User: A lysine near the end of the target chain lies among a nanobody's acidic and aromatic side chains. The target is the KH-like domain of the GTPase Der from Parasynechococcus marenigrum.

Target: RRVSTSVVNEVLKEALSWRSPPTTRGGRQGRLYYGTQVASRPPSFTLFVNDPKLFGDTYRRYVERQIREGLGFDGTPVKLYWRGKQ

Starting nanobody: EVQLVESGGGTVQPGGSLRLSCEVSGTFFRILAMGWDRQAPGKQRELVATIADDGELDYADSVKGRFAISRDKDKNTVYLEMNNLKPEDTAVYYCDVLSVNTVTGRPSFSWGQGTQVTVSS

Predicted complex (target, then binder):
């Protein structure tokens, strides 16, 4: 099943509003610019961020849960790819 | 897709200032974020500054308070005002853009060719 990019970004925006990424000791905070679905078996999403290192494992699992629940993929593994500038 | 044209690099003395600019052109694109990275010889490329479409800013710790990013949405141009330059700021500075193709819906990062900034006495 494919989900529209606008719906993906609505769920991501809501997830970040409920729980912001933690701020690093240096004062930087993760920022998520855009998300899109890149595959459907399993549902897979690329998340475009300022710096993937600013998104720790705990926060990544939170976002994964919000995507799964918010987009109706309960009981389905979803994959998130965190892409920054390389 | 998109083309980036950078300008404004050069050689200055410590304490000096430079203003970099980068114009993004092309067809069928929408900008999500614009910014600058830099790479010194033998070092990894690092973020310098980013400005998102909604105006959110992100600066590397090493440049906070000295560099300012801004944009002109009408010209799809991003600027980097660099003040109080230090020898450690010497690097090739790359303009970058996160855009989405309005026909295909595919997002991508794109970079310019880079412009040299040298800070030496």
């Amino acid at each position: 099943r494919r989900v529209s990019t606008s719906v993906v970004n609505e769920v991501l925006k809501e997830a970040l509003s409920w729980r912001s990424p933690p701020t690093t000791r240096g004062g930087r905070q993760g920022r998520l610019y855009y998300g899109t679905q890149v595959a459907s078996r399993p549902p897979s999403f690329t998340l475009f961020v300022n710096d993937p290192k600013l998104f720790g494992d705990t926060y990544r699992r939170y976002v994964e849960r919000q995507i799964r629940e918010g987009l109706g993929f309960d009981g389905t593994p979803v994959k998130l790819y965190w892409r920054g500038k390389q | 897709e998109v083309q980036l044209v950078e300008s404004g690099g050069g050689t200055v003395q410590p304490g000096g200032s430079l203003r970099l600019s980068c114009e993004v052109s092309g067809t069928f694109f929408r900008i999500l974020a614009m910014g600058w990275d830099r790479q010194a010889p033998g070092k990894q490329r690092e973020l310098v500054a980013t400005i998102a479409d909604d105006g959110e800013l992100d600066y590397a710790d090493s440049v906070k308070g000295r560099f300012a990013i801004s944009r002109d949405k009408d010209k799809n141009t991003v600027y980097l005002e660099m003040n109080n330059l230090k020898p450690e700021d010497t690097a090739v500075y790359y303009c970058d853009v996160l855009s989405v193709n309005t026909v295909t819906g595919r997002p991508s990062f794109s970079w310019g060719q880079g412009t040299q900034v040298t800070v030496s006495s």

How do the two meet?

Expert: All structures and outcomes here are computed, not measured, and reflect how a prediction rates each variant's interface. Numbering is sequential along each chain, not an antibody scheme.

That lysine, target K85, forms salt bridges with binder D37 and D96 and rests against binder F109 and W111. CDR1 and CDR3 cover an aromatic patch of target Y33, Y34 and F48, while CDR2 reaches target R28, R31 and N50. Each candidate is made from the parent, the best design so far.

User: Binder A33 in CDR1 rests against target Y33. What does A33→T do?

Expert: It is predicted to improve binding, and this candidate becomes the parent. Threonine touches the same tyrosine, and its branched side chain probably fills the space beside the ring better than a lone methyl group.

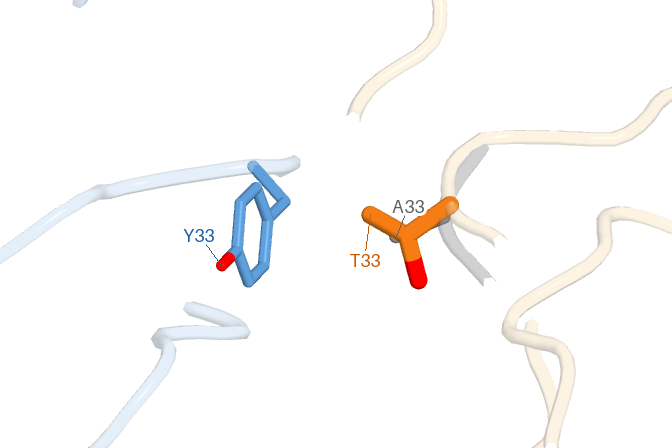
A33→T beside target Y33, with the old side chain gray, the new one orange and target residues blue. Here and below, any dashes link polar atoms that lie close in one sampled model; the text counts only contacts that most of the models share.

User: Binder F109 in CDR3 lies against target F48, G84 and K85. What about F109→D?

Expert: The candidate ranks far lower, with no reliable placement on the target. An acid might seem a natural partner for the lysine, but aspartate likely cannot replace the broad surface of a ring.

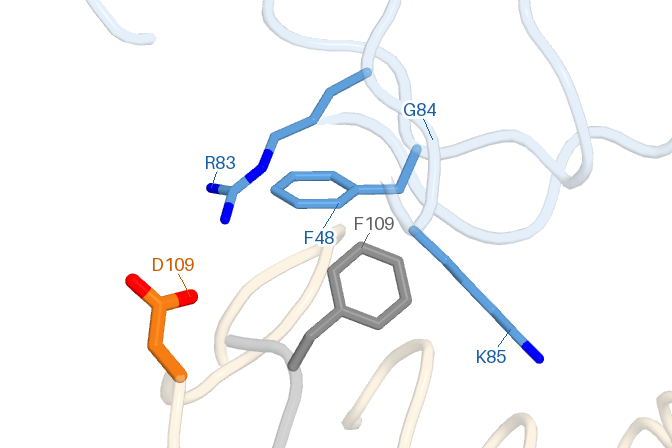
F109→D overlaid on the parent's pose, with target F48, R83, G84 and K85.

User: Binder D58 in CDR2 forms a salt bridge with target R28, and both touches and hydrogen-bonds to target N50. How does D58→E fare?

Expert: It is predicted to impair binding severely. Glutamate keeps the salt bridge and hydrogen bond but no longer sits snugly against N50. Binder T50 also loses its hydrogen bond to target K85, and binder A52 leaves target Y33. The extra methylene may push CDR2 out of place.

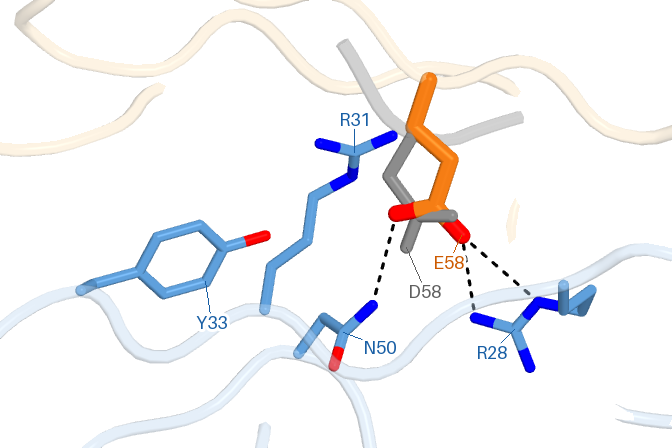
D58→E among target R28, R31, Y33 and N50.

User: Its CDR2 neighbor L57 only grazes target R31. What happens with L57→D?

Expert: This is predicted to be highly damaging, and no dependable binding arrangement emerges. So slight a contact does not explain the result; perhaps leucine supports the nanobody's own structure.

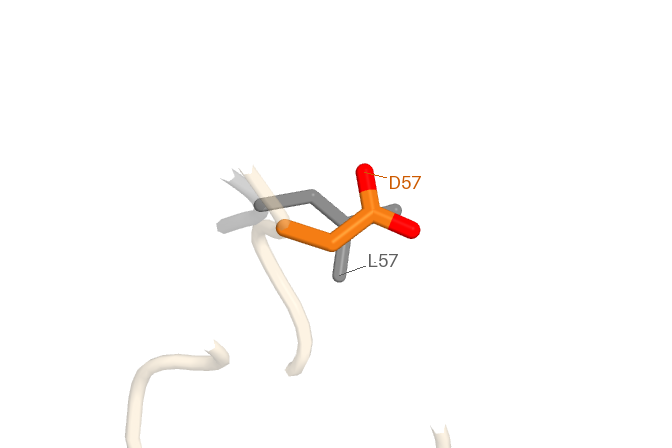
L57→D overlaid on the parent's pose, with no target residue near enough to draw.

User: In CDR1, binder L32 leans on target Y34. And L32→M?

Expert: It ranks lower. Methionine still reaches Y34, so the contacts offer no clear cause. A flexible, unbranched chain may fit the ring less firmly than leucine does.

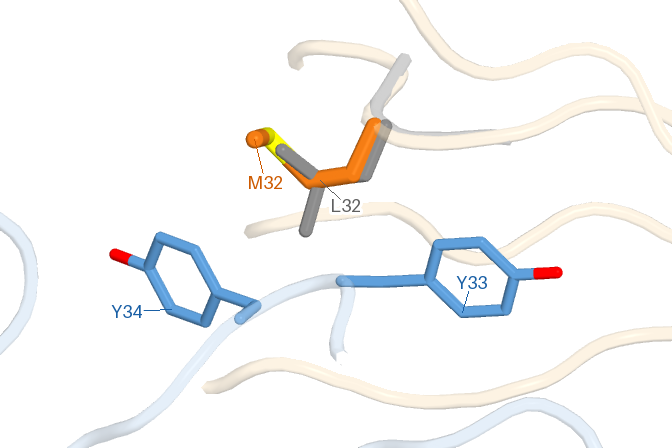
L32→M beside target Y33 and Y34.

User: Binder V100 in CDR3 also touches target Y34. What comes of V100→G?

Expert: It is predicted to impair binding greatly. Glycine makes no lasting target contact, and the nanobody shifts. Binder L47 now meets target R31 and Y33, and binder T50 trades its hydrogen bond to target K85 for contact with that tyrosine. Binder A52 leaves target Y33, and binder E56 stops pressing against R31. Valine probably both covers Y34 and restrains the loop.

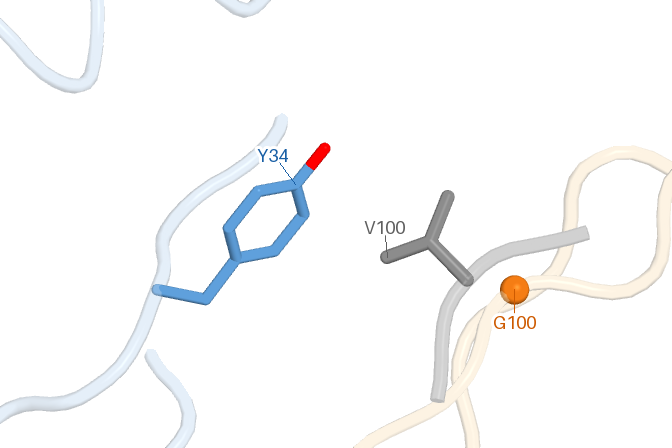
V100→G next to target Y34.

User: Back at binder F109, against target F48, G84 and K85, how does F109→R do?

Expert: It ranks far lower, and the complex cannot be modelled with confidence. Arginine gives up the aromatic ring and brings positive charge near K85, either of which could be responsible.

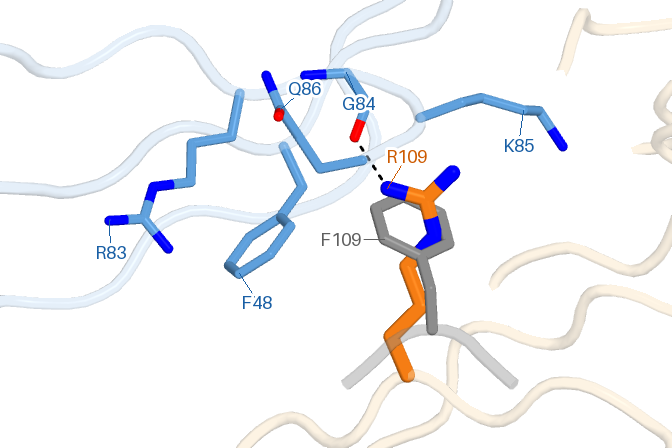
F109→R with target F48, R83, G84, K85 and Q86.

User: D58→R reverses the charge of the binder residue that pairs with target R28 and N50. What is the prediction?

Expert: The substitution is predicted to be very damaging, leaving the nanobody's position uncertain. It likely turns attraction to R28 into repulsion, with target R31 adding more positive charge nearby.

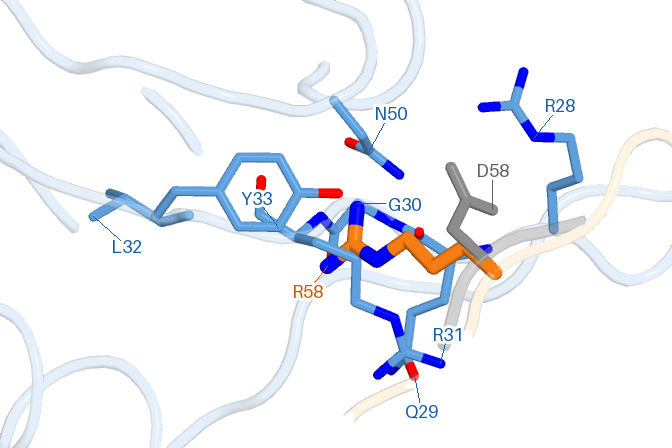
D58→R overlaid on the parent's pose, with target R28, Q29, G30, R31, L32, Y33 and N50.

User: Consider T33→Y/G35→L/D58→Y/F109→N. In the parent, T33 touches target Y33, G35 in CDR1 brushes target K85, D58 holds target R28 and N50, and F109 covers target F48, G84 and K85.

Expert: Together they rank far lower and give no trustworthy complex. The candidate loses an acid and a ring at established contacts while adding bulk at two small CDR1 positions. Any of these could matter, and their effects cannot be separated.

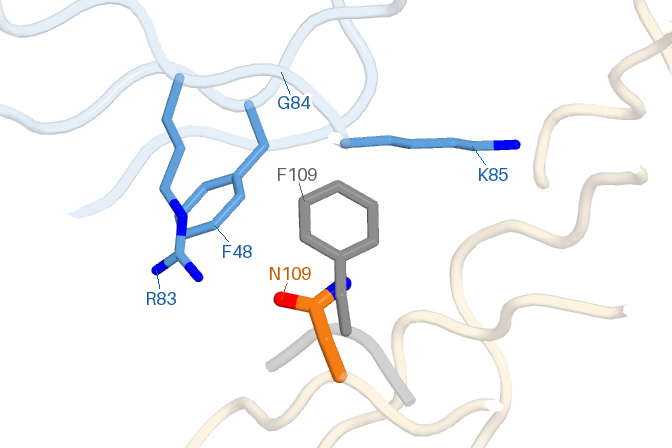
F109→N from this candidate, overlaid on the parent's pose, with target F48, R83, G84 and K85.

User: What about L32→F, where the binder's leucine meets target Y34?

Expert: It is predicted to impair binding sharply, with no convincing fit to the target. Aromatic rings can stack, but only with the right room and angle, and a rigid phenyl group may be too bulky here.

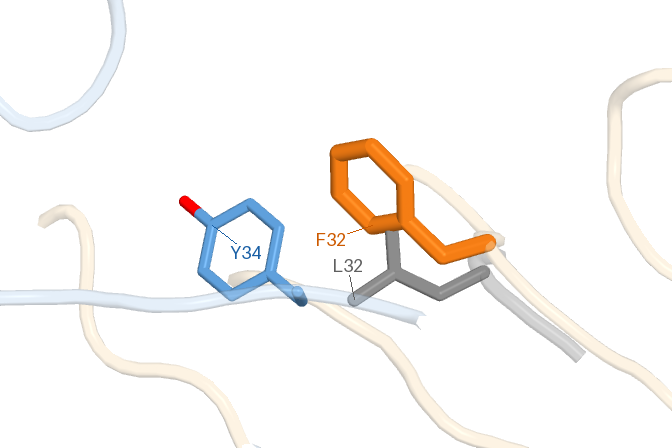
L32→F beside target Y34.

User: How does L32→M/T33→L/G35→D/P107→W compare? Binder L32 and T33 touch target Y34 and Y33 respectively, G35 skims target K85, and P107 in CDR3 sits against target Y34, T36 and F48.

Expert: It ranks far below the parent, and its binding geometry is unresolved. Methionine is already unfavorable alone, though less severely. Tryptophan might crowd the aromatic patch, or aspartate might bury a charge, but no single cause is isolated.

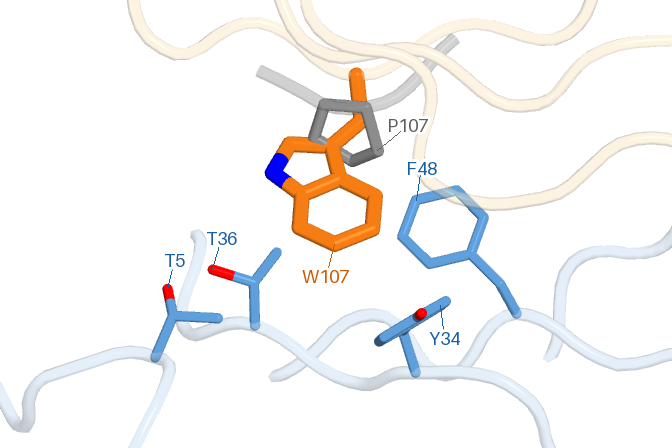
P107→W from this candidate, with target T5, Y34, T36 and F48.

User: What does F109→W do to the binder's contact with target F48, G84 and K85?

Expert: It is predicted to be advantageous, so the parent now carries T33 and W109. Tryptophan keeps the same partners. Elsewhere, binder L57 gains a backbone hydrogen bond to target R31, while target K85 loses its hydrogen bond to binder T50 and its close packing with binder D96, though that salt bridge remains. Given the aspartate and arginine results, the site seems to favor a broad aromatic face, which the indole enlarges.

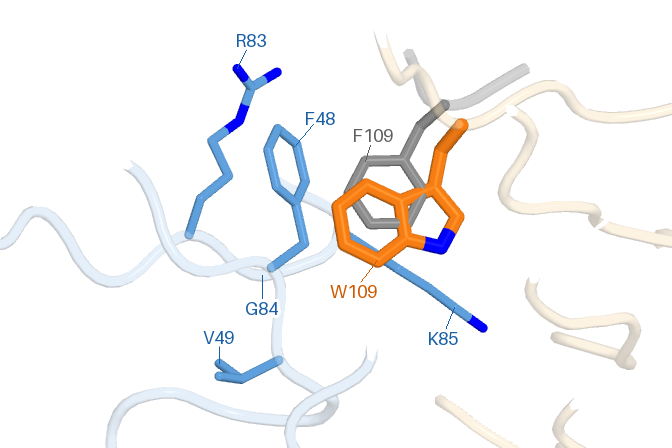
F109→W with target F48, V49, R83, G84 and K85.

User: In this parent, D58 still pairs with target R28 and N50. How does D58→E do here?

Expert: It ranks lower again, though by less. Glutamate keeps both polar interactions, but the backbone bond from binder L57 to target R31 disappears. In both backgrounds, the longer acid appears to disturb neighboring CDR2 contacts.

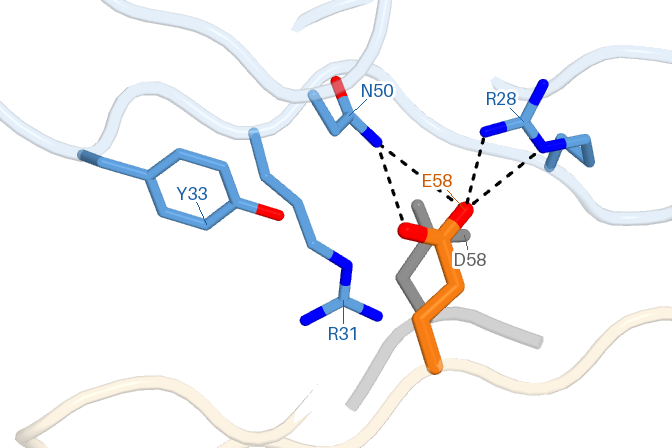
D58→E with target R28, R31, Y33 and N50.

User: Binder T33 rests on target Y33. What about T33→S?

Expert: This is predicted to impair binding. Serine still touches the tyrosine, and binder D96 regains close contact with target K85. Since serine keeps the hydroxyl but lacks the methyl group, threonine's advantage probably lies in its shape.

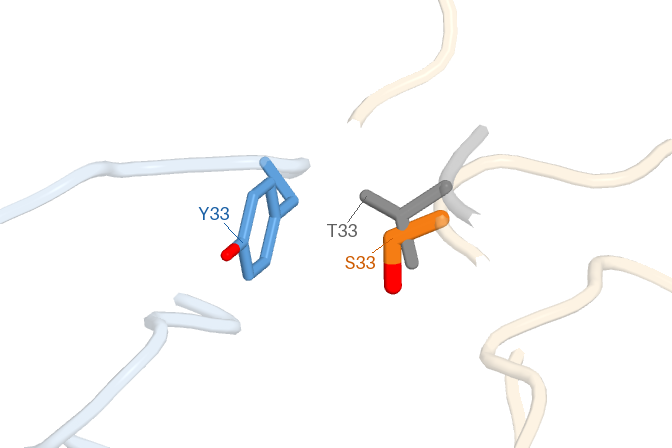
T33→S beside target Y33.

User: And T33→A, restoring the binder's original residue against target Y33?

Expert: The reversal ranks lower, so threonine stays. Alanine retains the contact, but like serine it presumably fills less space. The preference for threonine holds with either ring at binder position 109.

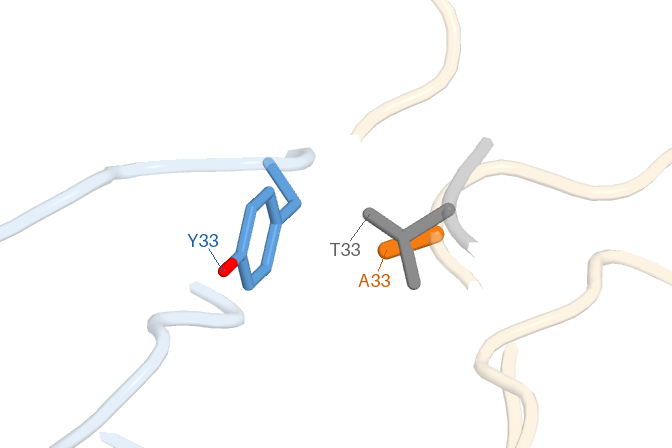
T33→A beside target Y33.

User: L32→I moves the branch point of the binder side chain on target Y34. What follows?

Expert: It is predicted to be tolerated, ranking about level, and the parent keeps leucine. Isoleucine reaches target Y33 as well as Y34, and binder D96 closes up against target K85, but binder L57 loses its backbone bond to target R31. These changes may cancel out. Compared with methionine and phenylalanine, compact branched side chains seem to suit this spot.

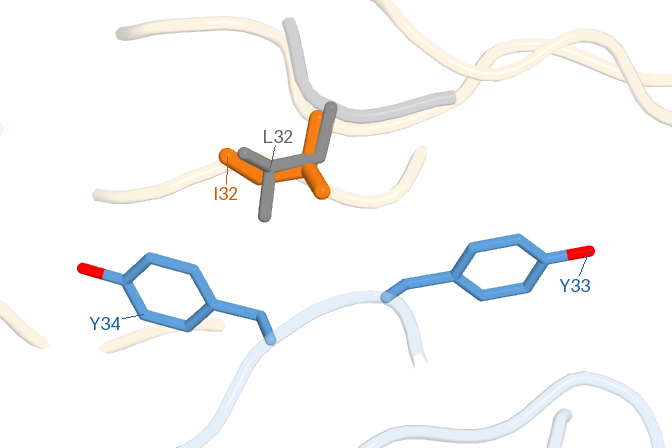
L32→I with target Y33 and Y34.

User: Take L32→M/D96→Y/P107→M/W109→Y. Binder L32 touches target Y34, D96 in CDR3 pairs with target K85, P107 meets target Y34, T36 and F48, and W109 covers target F48, G84 and K85.

Expert: The combination is predicted to be severely damaging, and no credible docking results. Removing an acid from beside K85 is a plausible contributor, as are the methionine at 32 and the smaller ring at 109, but the blame cannot be divided.

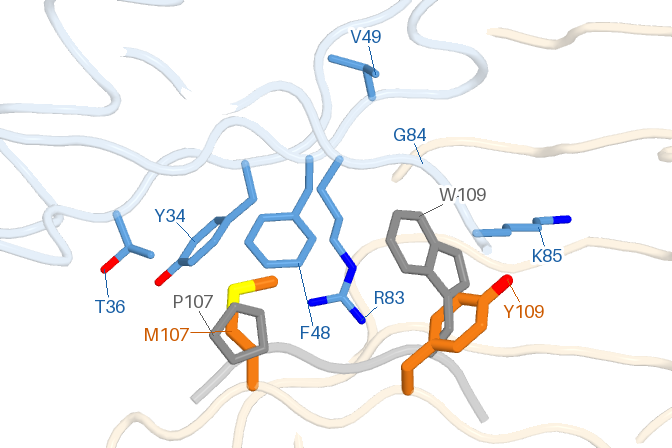
W109→Y and P107→M overlaid on the parent's pose, with target Y34, T36, F48, V49, R83, G84 and K85.

User: What about E56→W/D58→E/G105→D/P107→A? Binder E56 in CDR2 lies along target R31 in a salt bridge, D58 pairs with target R28 and N50, G105 in CDR3 has no consistent partner, and P107 touches target Y34, T36 and F48.

Expert: This candidate is predicted to improve binding and becomes the parent. W56 spreads across target R31, Y33 and N50, while binder D54 takes over the salt bridge to R31. E58 keeps the polar links to R28 and N50. D105 touches and hydrogen-bonds to target T5 in a helix, and adds a backbone hydrogen bond to target Y34. A107 retains Y34 and F48 but gives up T36. Binder A52 loses target Y33, and binder L57 loses its backbone bond to R31.

The new contacts at 56 and 105 may outweigh the losses, but no substitution can be credited individually. D58→E alone ranks lower in both earlier parents, so it may simply be carried along.

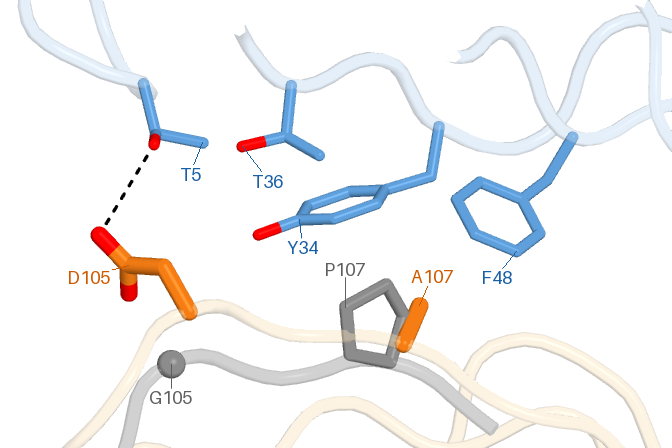
P107→A and G105→D with target T5, Y34, T36 and F48.

User: Which design ranks highest overall?

Expert: That last candidate, which carries A33→T/E56→W/D58→E/G105→D/P107→A/F109→W. It ranks far higher than the start, and its interface is confidently predicted, with binder W109 now also reaching target Y33 and R83.

Final nanobody: EVQLVESGGGTVQPGGSLRLSCEVSGTFFRILTMGWDRQAPGKQRELVATIADDGWLEYADSVKGRFAISRDKDKNTVYLEMNNLKPEDTAVYYCDVLSVNTVTDRASWSWGQGTQVTVSS

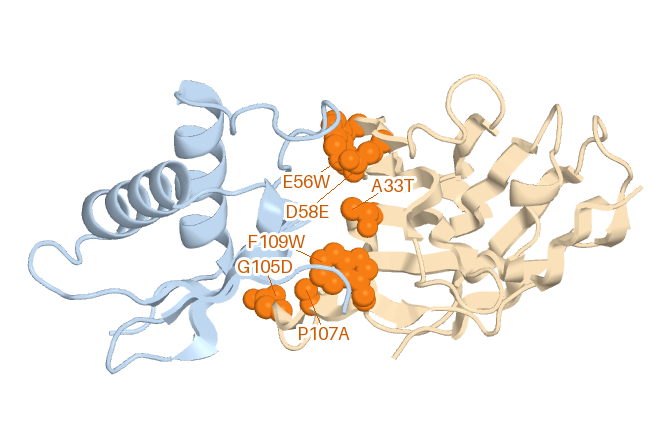
The final complex, with the target pale blue, the binder pale orange and side chains that differ from the start as orange spheres.

User: What does this target want from a binder?

Expert: The predictions favor closely fitted cover for target Y33, Y34 and F48. On the binder, that means leucine or isoleucine at 32, threonine at 33, valine at 100 and a large aromatic at 109, with tryptophan the best of those tried. Binder L98 and a small residue at 107 complete this surface, though neither position is varied alone.

Around that patch, the favored designs set acids against the target's positive charges: binder D37 and D96 at K85, beside binder W111, and an acid at 58 facing R28. Aspartate is preferred at 58 when nothing else changes. Binder W56 and D105 extend the modelled interface, with D54 pairing with target R31, but they are supported only as part of a combination.

The predictions disfavor charged residues at binder position 109, arginine at 58, aspartate at 57, glycine at 100, methionine or phenylalanine at 32, and serine or alanine in place of threonine at 33.